# Side-chain replacements in a nanobody against a bacterial DUF493 protein

The target is a bacterial DUF493 domain-containing protein, or possibly one domain of it: MDFTKLQNLLDEQVNWPEHYQFKFVVKSEKKMQVLELLDEHHVSEKLSRNGKYTSITSKKLLHSSDEVIQVYEKMSKIEGVISL

The starting design is a 113-residue nanobody: QVQLVESGGGLVQPGRSLRLSCAASGYNLNVHSAAWYRQAPGKQRELVASILGIDITTYADSVKGRFTISRDNGKNTVYLQMNSLKPEDTAVYYCNVGTEDYWGQGTQVTVSS

The two are predicted to dock like this:
């Protein structure tokens, strides 16, 4: 997955540092794989009605677009994670 | 405050196309993710498509190859091009910005003979 265009957009439009917010949706059985990548983020979780999916929202003060891309790159390796 | 306005819905025959628009104010869609959801009567709201940045997209299996999400950076607008519409696509369609819990009023799409 190529994040070059997203990174260029972040570099053009975001004034770092910034409290950056992420949102991920994943099957609930895999949620710990997502949470492990969000160390030191402020995290909240919301379970779907049937419990099969977990929505994970996080916030952290980030200092560059590189830090954002590193999160998305790591998440892209987890099968079935939707980055919103 | 953030406002999202969906438009472009309507009544169409099967096999036809519609293009939905989501105009945002008070929120810059150029950097953030956006998504389209739909909800048919009596059913749970489901993710239809999402876009991260300008070209990183995800689609529900039921719409792959028929629907395309896109954005126009200059107009702060997100689109859903819906081709080859089927009766099962009948629903209210909502846009959502992925990092915030802001929802528009929705736009009705009805696919029927």
């Amino acid at each position: 997955m190529d994040f070059t265009k997203l990174q260029n957009l972040l570099d053009e439009q975001v004034n770092w540092p910034e409290h950056y917010q992420f949102k991920f949706v994943v099957k609930s059985e895999k949620k710990m794989q997502v949470l492990e990548l969000l160390d030191e983020h402020h995290v909240s979780e919301k379970l779907s009605r049937n419990g099969k999916y977990t929505s994970i929202t996080s916030k952290k003060l980030l200092h560059s677009s590189d830090e954002v891309i590193q999160v998305y790159e790591k998440m892209s390796k987890i099968e079935g994670v939707i980055s919103l | 405050q953030v406002q999202l306005v969906e438009s472009g819905g309507g009544l169409v025959q099967p096999g036809r196309s519609l293009r939905l628009s989501c105009a945002a104010s008070g929120y810059n869609l150029n950097v953030h993710s956006a998504a389209w959801y739909r909800q048919a009567p009596g059913k749970q709201r489901e993710l239809v498509a999402s876009i991260l940045g300008i070209d990183i997209t995800t689609y529900a299996d039921s719409v792959k190859g028929r629907f395309t999400i896109s954005r126009d950076n200059g107009k702060n607008t997100v689109y859903l091009q819906m081709n080859s519409l089927k009766p099962e696509d009948t629903a209210v369609y909502y846009c959502n910005v992925g990092t915030e819990d802001y929802w528009g009023q929705g736009t009705q799409v009805t696919v029927s003979s």

Numbering runs sequentially along each chain, with no antibody scheme. The structures and binding effects described here are all computed, and none is measured.

In the starting model, Val31 of the binder's CDR1 rests against the target's helical Leu10 and Gln13, and Ser33 lies on the target's Leu84. In CDR2, Leu52 meets target Leu6 and Tyr72, Ile56 meets target Phe3, and Ile54 sits against target Lys5, which also forms a salt bridge with the binder's Asp55. Thr99 in CDR3 touches the target's strand residue Gln21. Framework residues Gln44 and Leu47 reach target Arg49 and Ile82, respectively.

## Ala35 to Leu and Gly53 to Thr

This design is a far poorer predicted binder than the start. Ala35 in CDR1 only grazes target Leu84, and Gly53 in CDR2 only grazes target Leu6. With both enlarged, no reliable pose emerges. There may be little room at either site, though one replacement alone could be responsible.

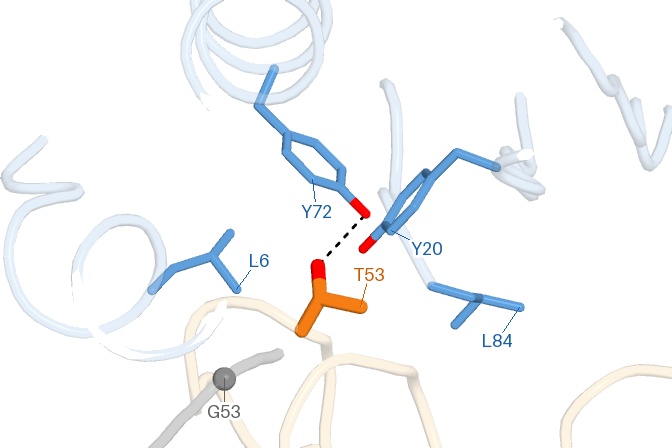
Gly53 to Thr near target Leu6, Tyr20, Tyr72 and Leu84, with the old side chain gray, the new one orange and target residues blue, as in all close-ups. Throughout, dashed lines are the polar contacts of just the one model drawn; the text follows the consensus of the predictions, so the two can differ.

## Ile54 to Glu

Predicted affinity is lower than for the start. Ile54 lies against target Lys5, whereas the glutamate settles on target Leu9 and makes no salt bridge. The binder's Val31 gains a backbone hydrogen bond to target Tyr20, but in this pose a charged side chain beside a leucine may cost more than that returns.

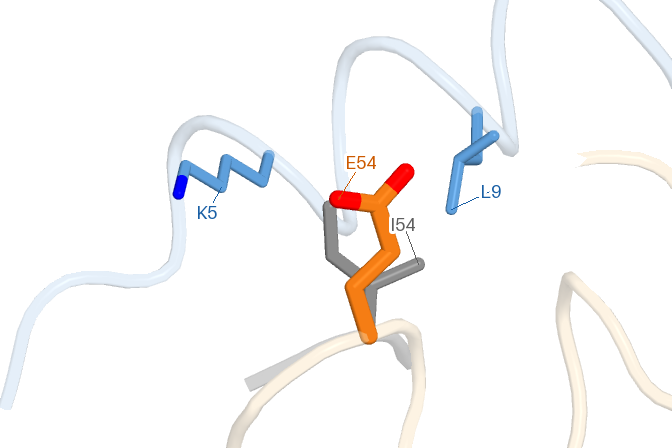
Ile54 to Glu, with target Lys5 and Leu9.

## Asn28 to Asp and Asp55 to Trp

Together these lower predicted affinity sharply. Asn28 in CDR1 only brushes target Gln13, while Asp55 pairs with target Lys5. The variant has no dependable pose. Trading a salt bridge for a bulky ring is a plausible cause, but the new charge at 28 could also matter.

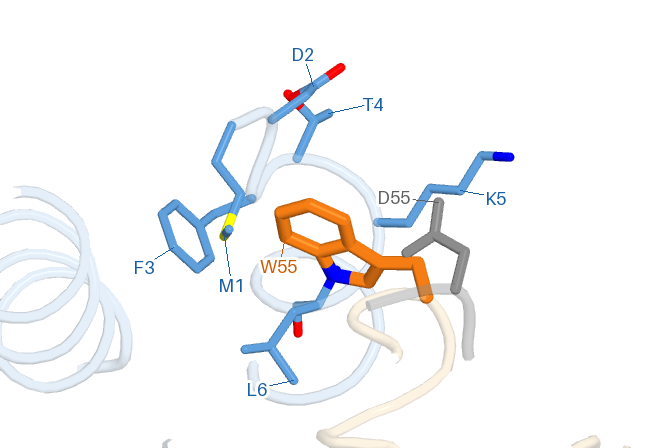
Asp55 to Trp, laid onto the earlier pose beside target Met1 through Leu6.

## Ser33 to Val and Thr99 to Ser

The result is a much better predicted binder, and it becomes the running best. Val33 covers target Ser83 as well as Leu84, giving that leucine a nonpolar partner. Ser99 keeps the contact with target Gln21, adds a backbone hydrogen bond to it and reaches target Phe22, perhaps because the smaller side chain lets CDR3 approach the strand.

In CDR1, Asn30 gains a hydrogen bond to target Gln13. Val31 trades Gln13 for target Val14 and bonds through its backbone to target Tyr20. Framework Leu47 leaves target Ile82. The credit belongs to the two replacements jointly.

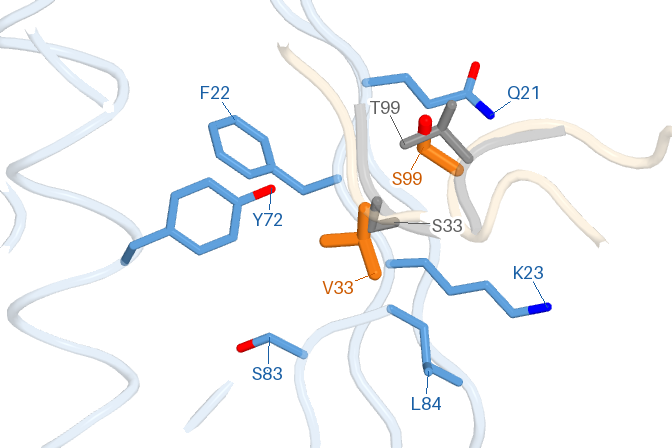
Thr99 to Ser and Ser33 to Val, with target Gln21, Phe22, Lys23, Tyr72, Ser83 and Leu84.

## Val33 to Ser and Glu100 to Asp

Predicted affinity falls far below the running best. Ser33 hydrogen bonds to the backbone of target Leu84 but gives up Ser83. Asp100 in CDR3 forms a salt bridge with target Lys23, where the glutamate merely skimmed Gln21. Meanwhile, the binder's Ser99 loses its packing against target Gln21 and Phe22. The new polar bonds apparently fail to repay the lost close fit.

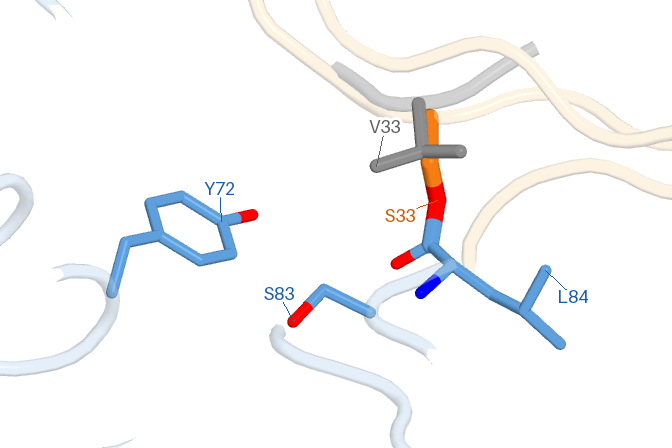
Val33 to Ser, with target Tyr72, Ser83 and Leu84.

## Asp101 to Gly

Predicted affinity is essentially unchanged, so the running best stays. Neither residue at this CDR3 position keeps a steady contact with the target, although the neighboring Glu100 now leans on target Gln21.

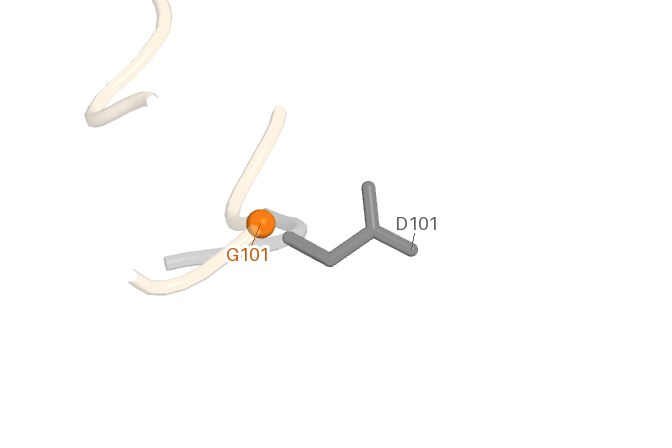
Asp101 to Gly, with no target residue close enough to draw.

## Gly98 to Thr and Ser99 to Ala

This pair makes a far poorer predicted binder. The pose shifts: position 98 goes from grazing target Lys23 and Leu84 to grazing Lys5 and Leu9, and Ala99 keeps none of serine's contacts with target Gln21 and Phe22. The binder's Ile54 also leaves target Lys5. Added bulk at 98 or the missing hydroxyl at 99 could dislodge CDR3 from the strand.

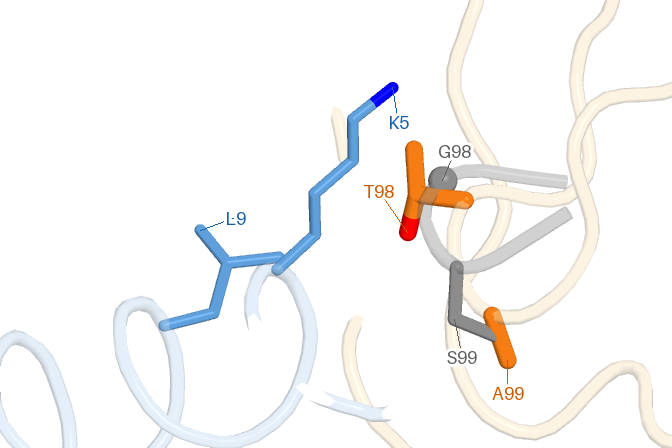
Ser99 to Ala and Gly98 to Thr near target Lys5 and Leu9, with the old binder laid onto the new pose.

## Asn30 to Asp and Asp55 to Ser

Predicted affinity is much lower. Two polar links disappear, Asn30's hydrogen bond to target Gln13 and Asp55's salt bridge to target Lys5. In the altered pose, the new residues only brush target Asp2 and Gln21, respectively, and Val31 loses target Val14. Either link may have helped orient the binder.

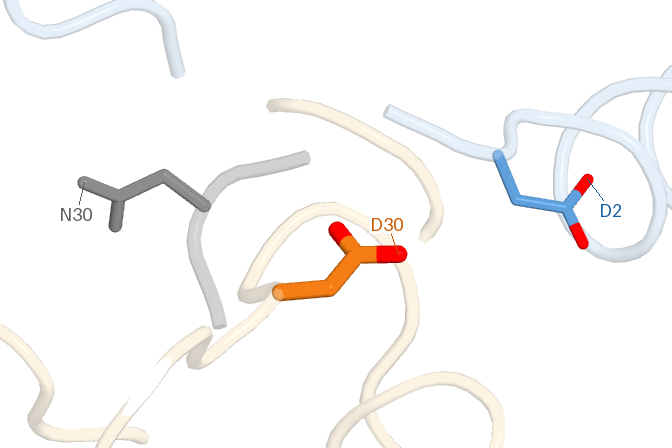
Asn30 to Asp near target Asp2, with the old binder laid onto the new pose.

## Glu100 to Gly

This is a better predicted binder and takes over as the running best. Both residues make only glancing contact with target Gln21, so the contacts do not explain the gain. Glycine may ease the loop's conformation or remove an unhelpful charge.

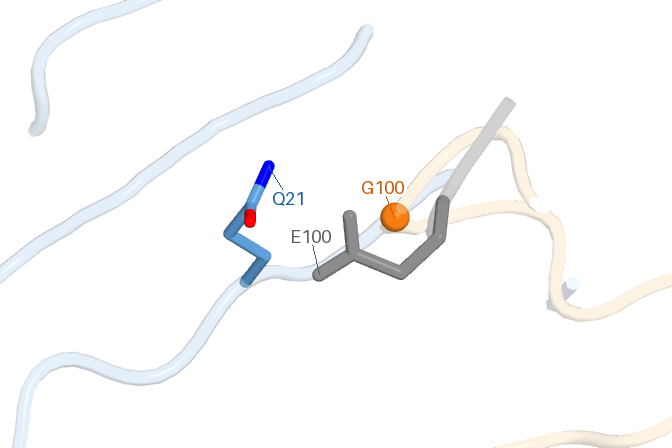
Glu100 to Gly, with target Gln21.

## Val31 to Pro

Predicted affinity drops steeply. Val31 nestles among target Leu9, Leu10 and Val14 while its backbone bonds to target Tyr20. With proline, the model finds no convincing pose. Proline lacks a backbone NH and restricts the loop's shape, either of which could spoil this arrangement.

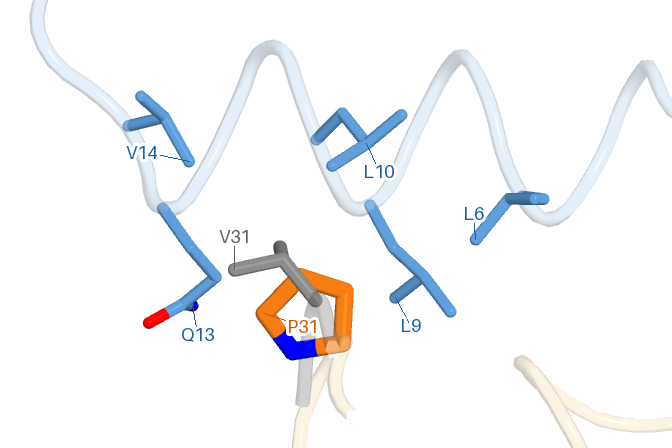
Val31 to Pro, with target Leu6, Leu9, Leu10, Gln13 and Val14.

## Ile54 to Glu and Asp101 to Gly

Predicted affinity is higher, and both replacements carry forward in the new running best. Ile54 touches target Lys5 and Leu9, while Glu54 lies against Lys5 alone, without a salt bridge. Position 101 remains out of steady contact.

Earlier, in other backgrounds, Glu54 alone lowered predicted affinity and Gly101 alone made little difference. The glutamate now sits by the lysine instead of the leucine, which may suit it better, but neither replacement can be credited separately.

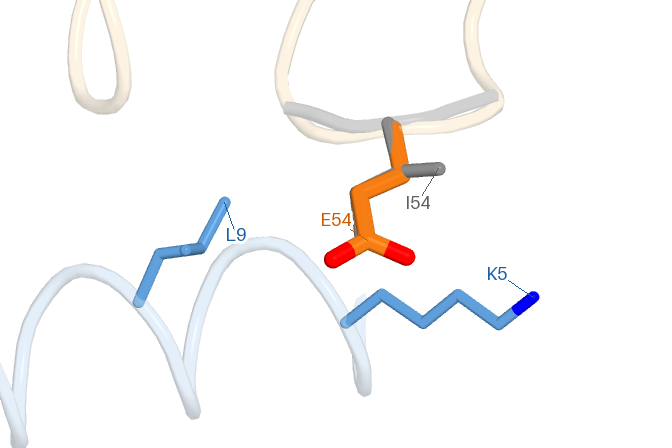
Ile54 to Glu, with target Lys5 and Leu9.

## His32 to Arg and Leu52 to Ile

The design is a poorer predicted binder than the running best. Arg32 in CDR1 rests on target Tyr20, as histidine does. Ile52, however, loses leucine's fit against target Leu6 and Tyr72 and only skims Leu6 and Ser83, while Val33 loses target Ser83. Isoleucine branches nearer the backbone and may fill this site less well, though arginine could contribute.

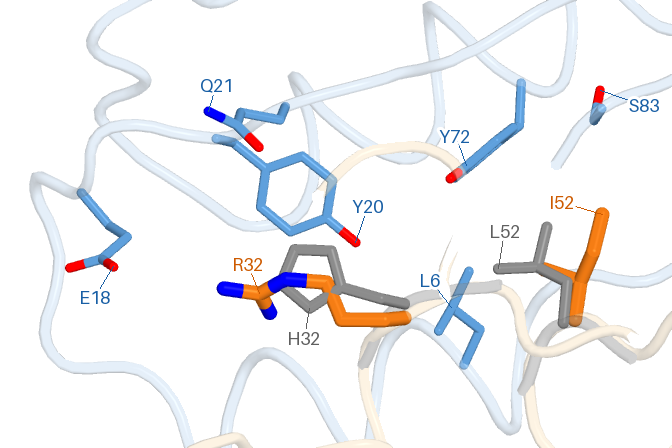
His32 to Arg and Leu52 to Ile, with target Leu6, Glu18, Tyr20, Gln21, Tyr72 and Ser83.

## Val31 to Ile

Predicted affinity holds about level, and the replacement is not kept. Isoleucine preserves the contacts with target Leu9, Leu10 and Val14 and the backbone bond to Tyr20, although framework Gln44 loses target Arg49. The patch seems to accept an extra carbon without rewarding it.

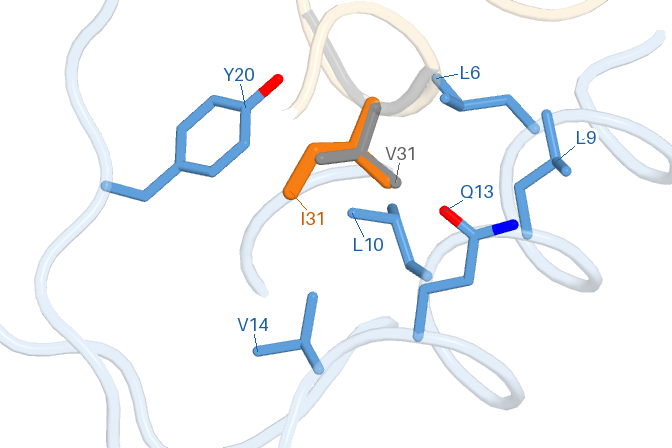
Val31 to Ile, with target Leu6, Leu9, Leu10, Gln13, Val14 and Tyr20.

## Asn28 to Gln

A much poorer predicted binder results. In the running best, Asn28 hydrogen bonds to target Gln13. Glutamine hardly reaches that residue, which the binder's Val31 now touches. The amide is the same, so the longer chain probably puts it out of position.

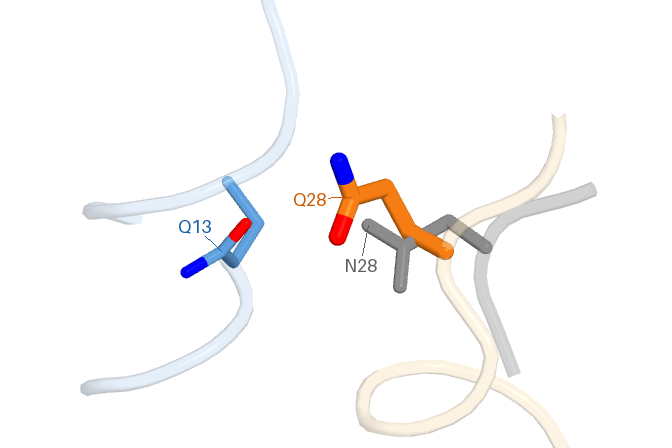
Asn28 to Gln, with target Gln13.

## Leu52 to Ile and Gly100 to Asn

Predicted affinity is far lower. Leu52 had fitted against target Leu6 and Tyr72, with Gly100 just brushing target Gln21, and the variant cannot be placed with confidence. Both designs containing Ile52 lose ground, which casts suspicion on it, but each carries another replacement.

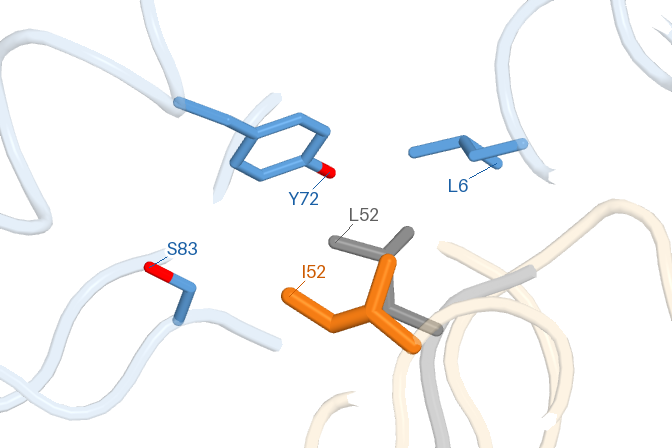
Leu52 to Ile, with target Leu6, Tyr72 and Ser83.

## Val33 to Ser and Ser99 to Thr

Restoring these starting residues gives a far poorer predicted binder. Ser33 bonds to the backbone of target Leu84 but loses Ser83. Thr99 still bonds to target Gln21, though no longer to its backbone, and touches Lys23 as well as Gln21 and Phe22. This supports the value of Val33 and Ser99 as a pair without separating them.

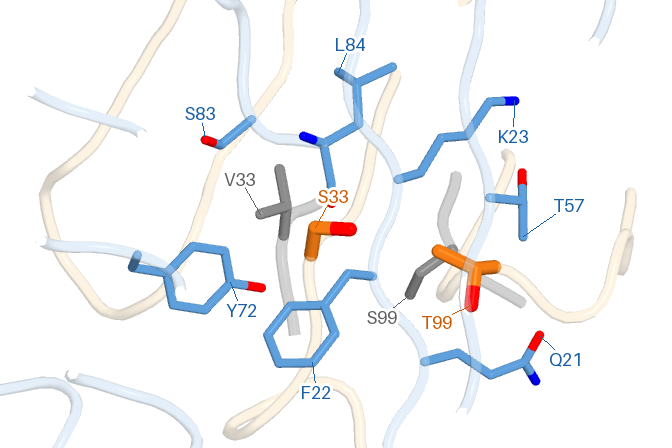
Ser99 to Thr and Val33 to Ser, with target Gln21, Phe22, Lys23, Tyr72, Ser83 and Leu84.

## Ile56 to Trp and Ser99 to Gln

Predicted affinity ends up much lower. Trp56 extends from isoleucine's partners, target Met1 and Phe3, to Tyr72, Met75, Ser76 and Ser83, and Glu54 gains a salt bridge with target Lys5. Gln99 keeps the bond to target Gln21's backbone but swaps Phe22 for Lys23.

In CDR1, Asn30, Val31 and His32 lose their packing against target Gln13, Val14 and Tyr20, respectively. The larger side chains may win contacts at the expense of this loop's fit.

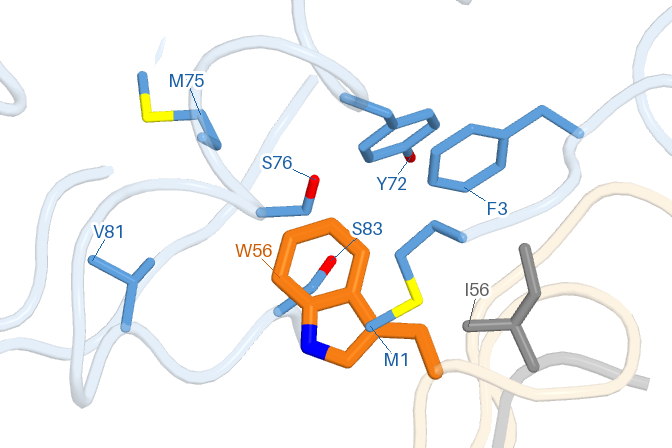
Ile56 to Trp, with target Met1, Phe3, Tyr72, Met75, Ser76, Val81 and Ser83.

## Val33 to Asp

This single replacement yields a far poorer predicted binder, with no trustworthy pose. Valine covers target Ser83 and Leu84, and burying a carboxylate there is likely costly. Leu84 also ends the modelled chain, so its terminal carboxylate could repel the aspartate.

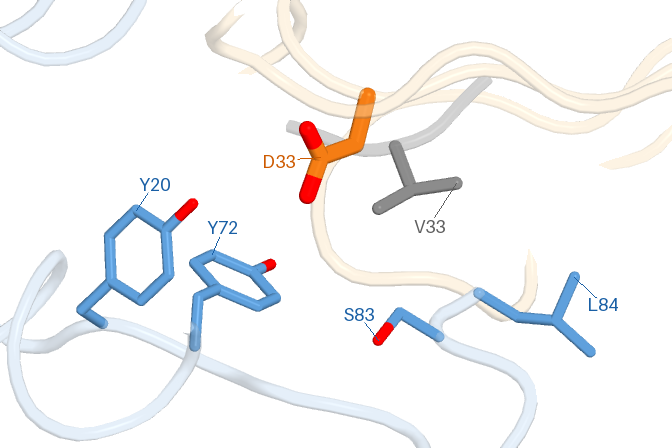
Val33 to Asp, laid onto the earlier pose near target Tyr20, Tyr72, Ser83 and Leu84.

## The final design and what the target wants

The best design overall carries Ser33 to Val, Ile54 to Glu, Thr99 to Ser, Glu100 to Gly and Asp101 to Gly. Its predicted affinity is far higher than the start's, and its interface is modelled with confidence.

Final sequence: QVQLVESGGGLVQPGRSLRLSCAASGYNLNVHVAAWYRQAPGKQRELVASILGEDITTYADSVKGRFTISRDNGKNTVYLQMNSLKPEDTAVYYCNVGSGGYWGQGTQVTVSS

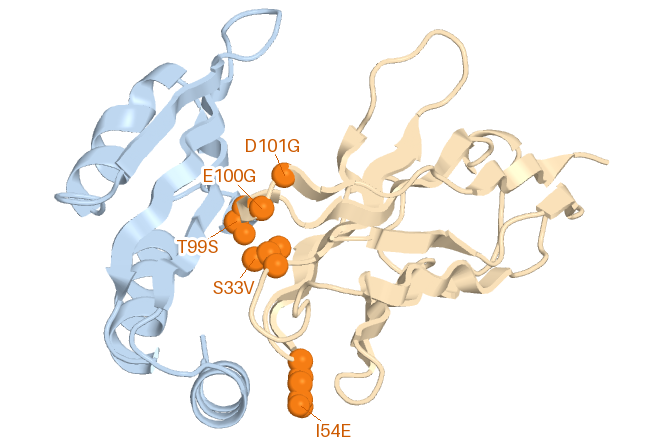
The whole final complex, with the target pale blue, the binder pale orange and side chains that differ from the start as orange spheres.

The predictions favor compact nonpolar side chains at the center of the interface. That means Val or Ile at binder position 31 against target Leu9, Leu10 and Val14, and Val33 against target Ser83 and Leu84. Leu52 on target Leu6 and Tyr72, and Ile56 on target Met1 and Phe3, appear worth keeping, although neither is tested alone.

Around that center, they favor short polar residues: Asn28 and Asn30 bonding to target Gln13, and Ser99 bonding to the backbone of target Gln21 beside Phe22. Glycine suits position 100. Glu54 beside target Lys5 is favored only together with Gly101 in the later background.

The clearest things to avoid are proline at 31, aspartate at 33 and the longer glutamine at 28. Paired replacements also argue, less directly, against bulk at 35, 53, 56, 98 and 99, and against removing Asp55. In these models, an added salt bridge or a wider contact patch does not make up for disturbing the fit of CDR1 and Ser99.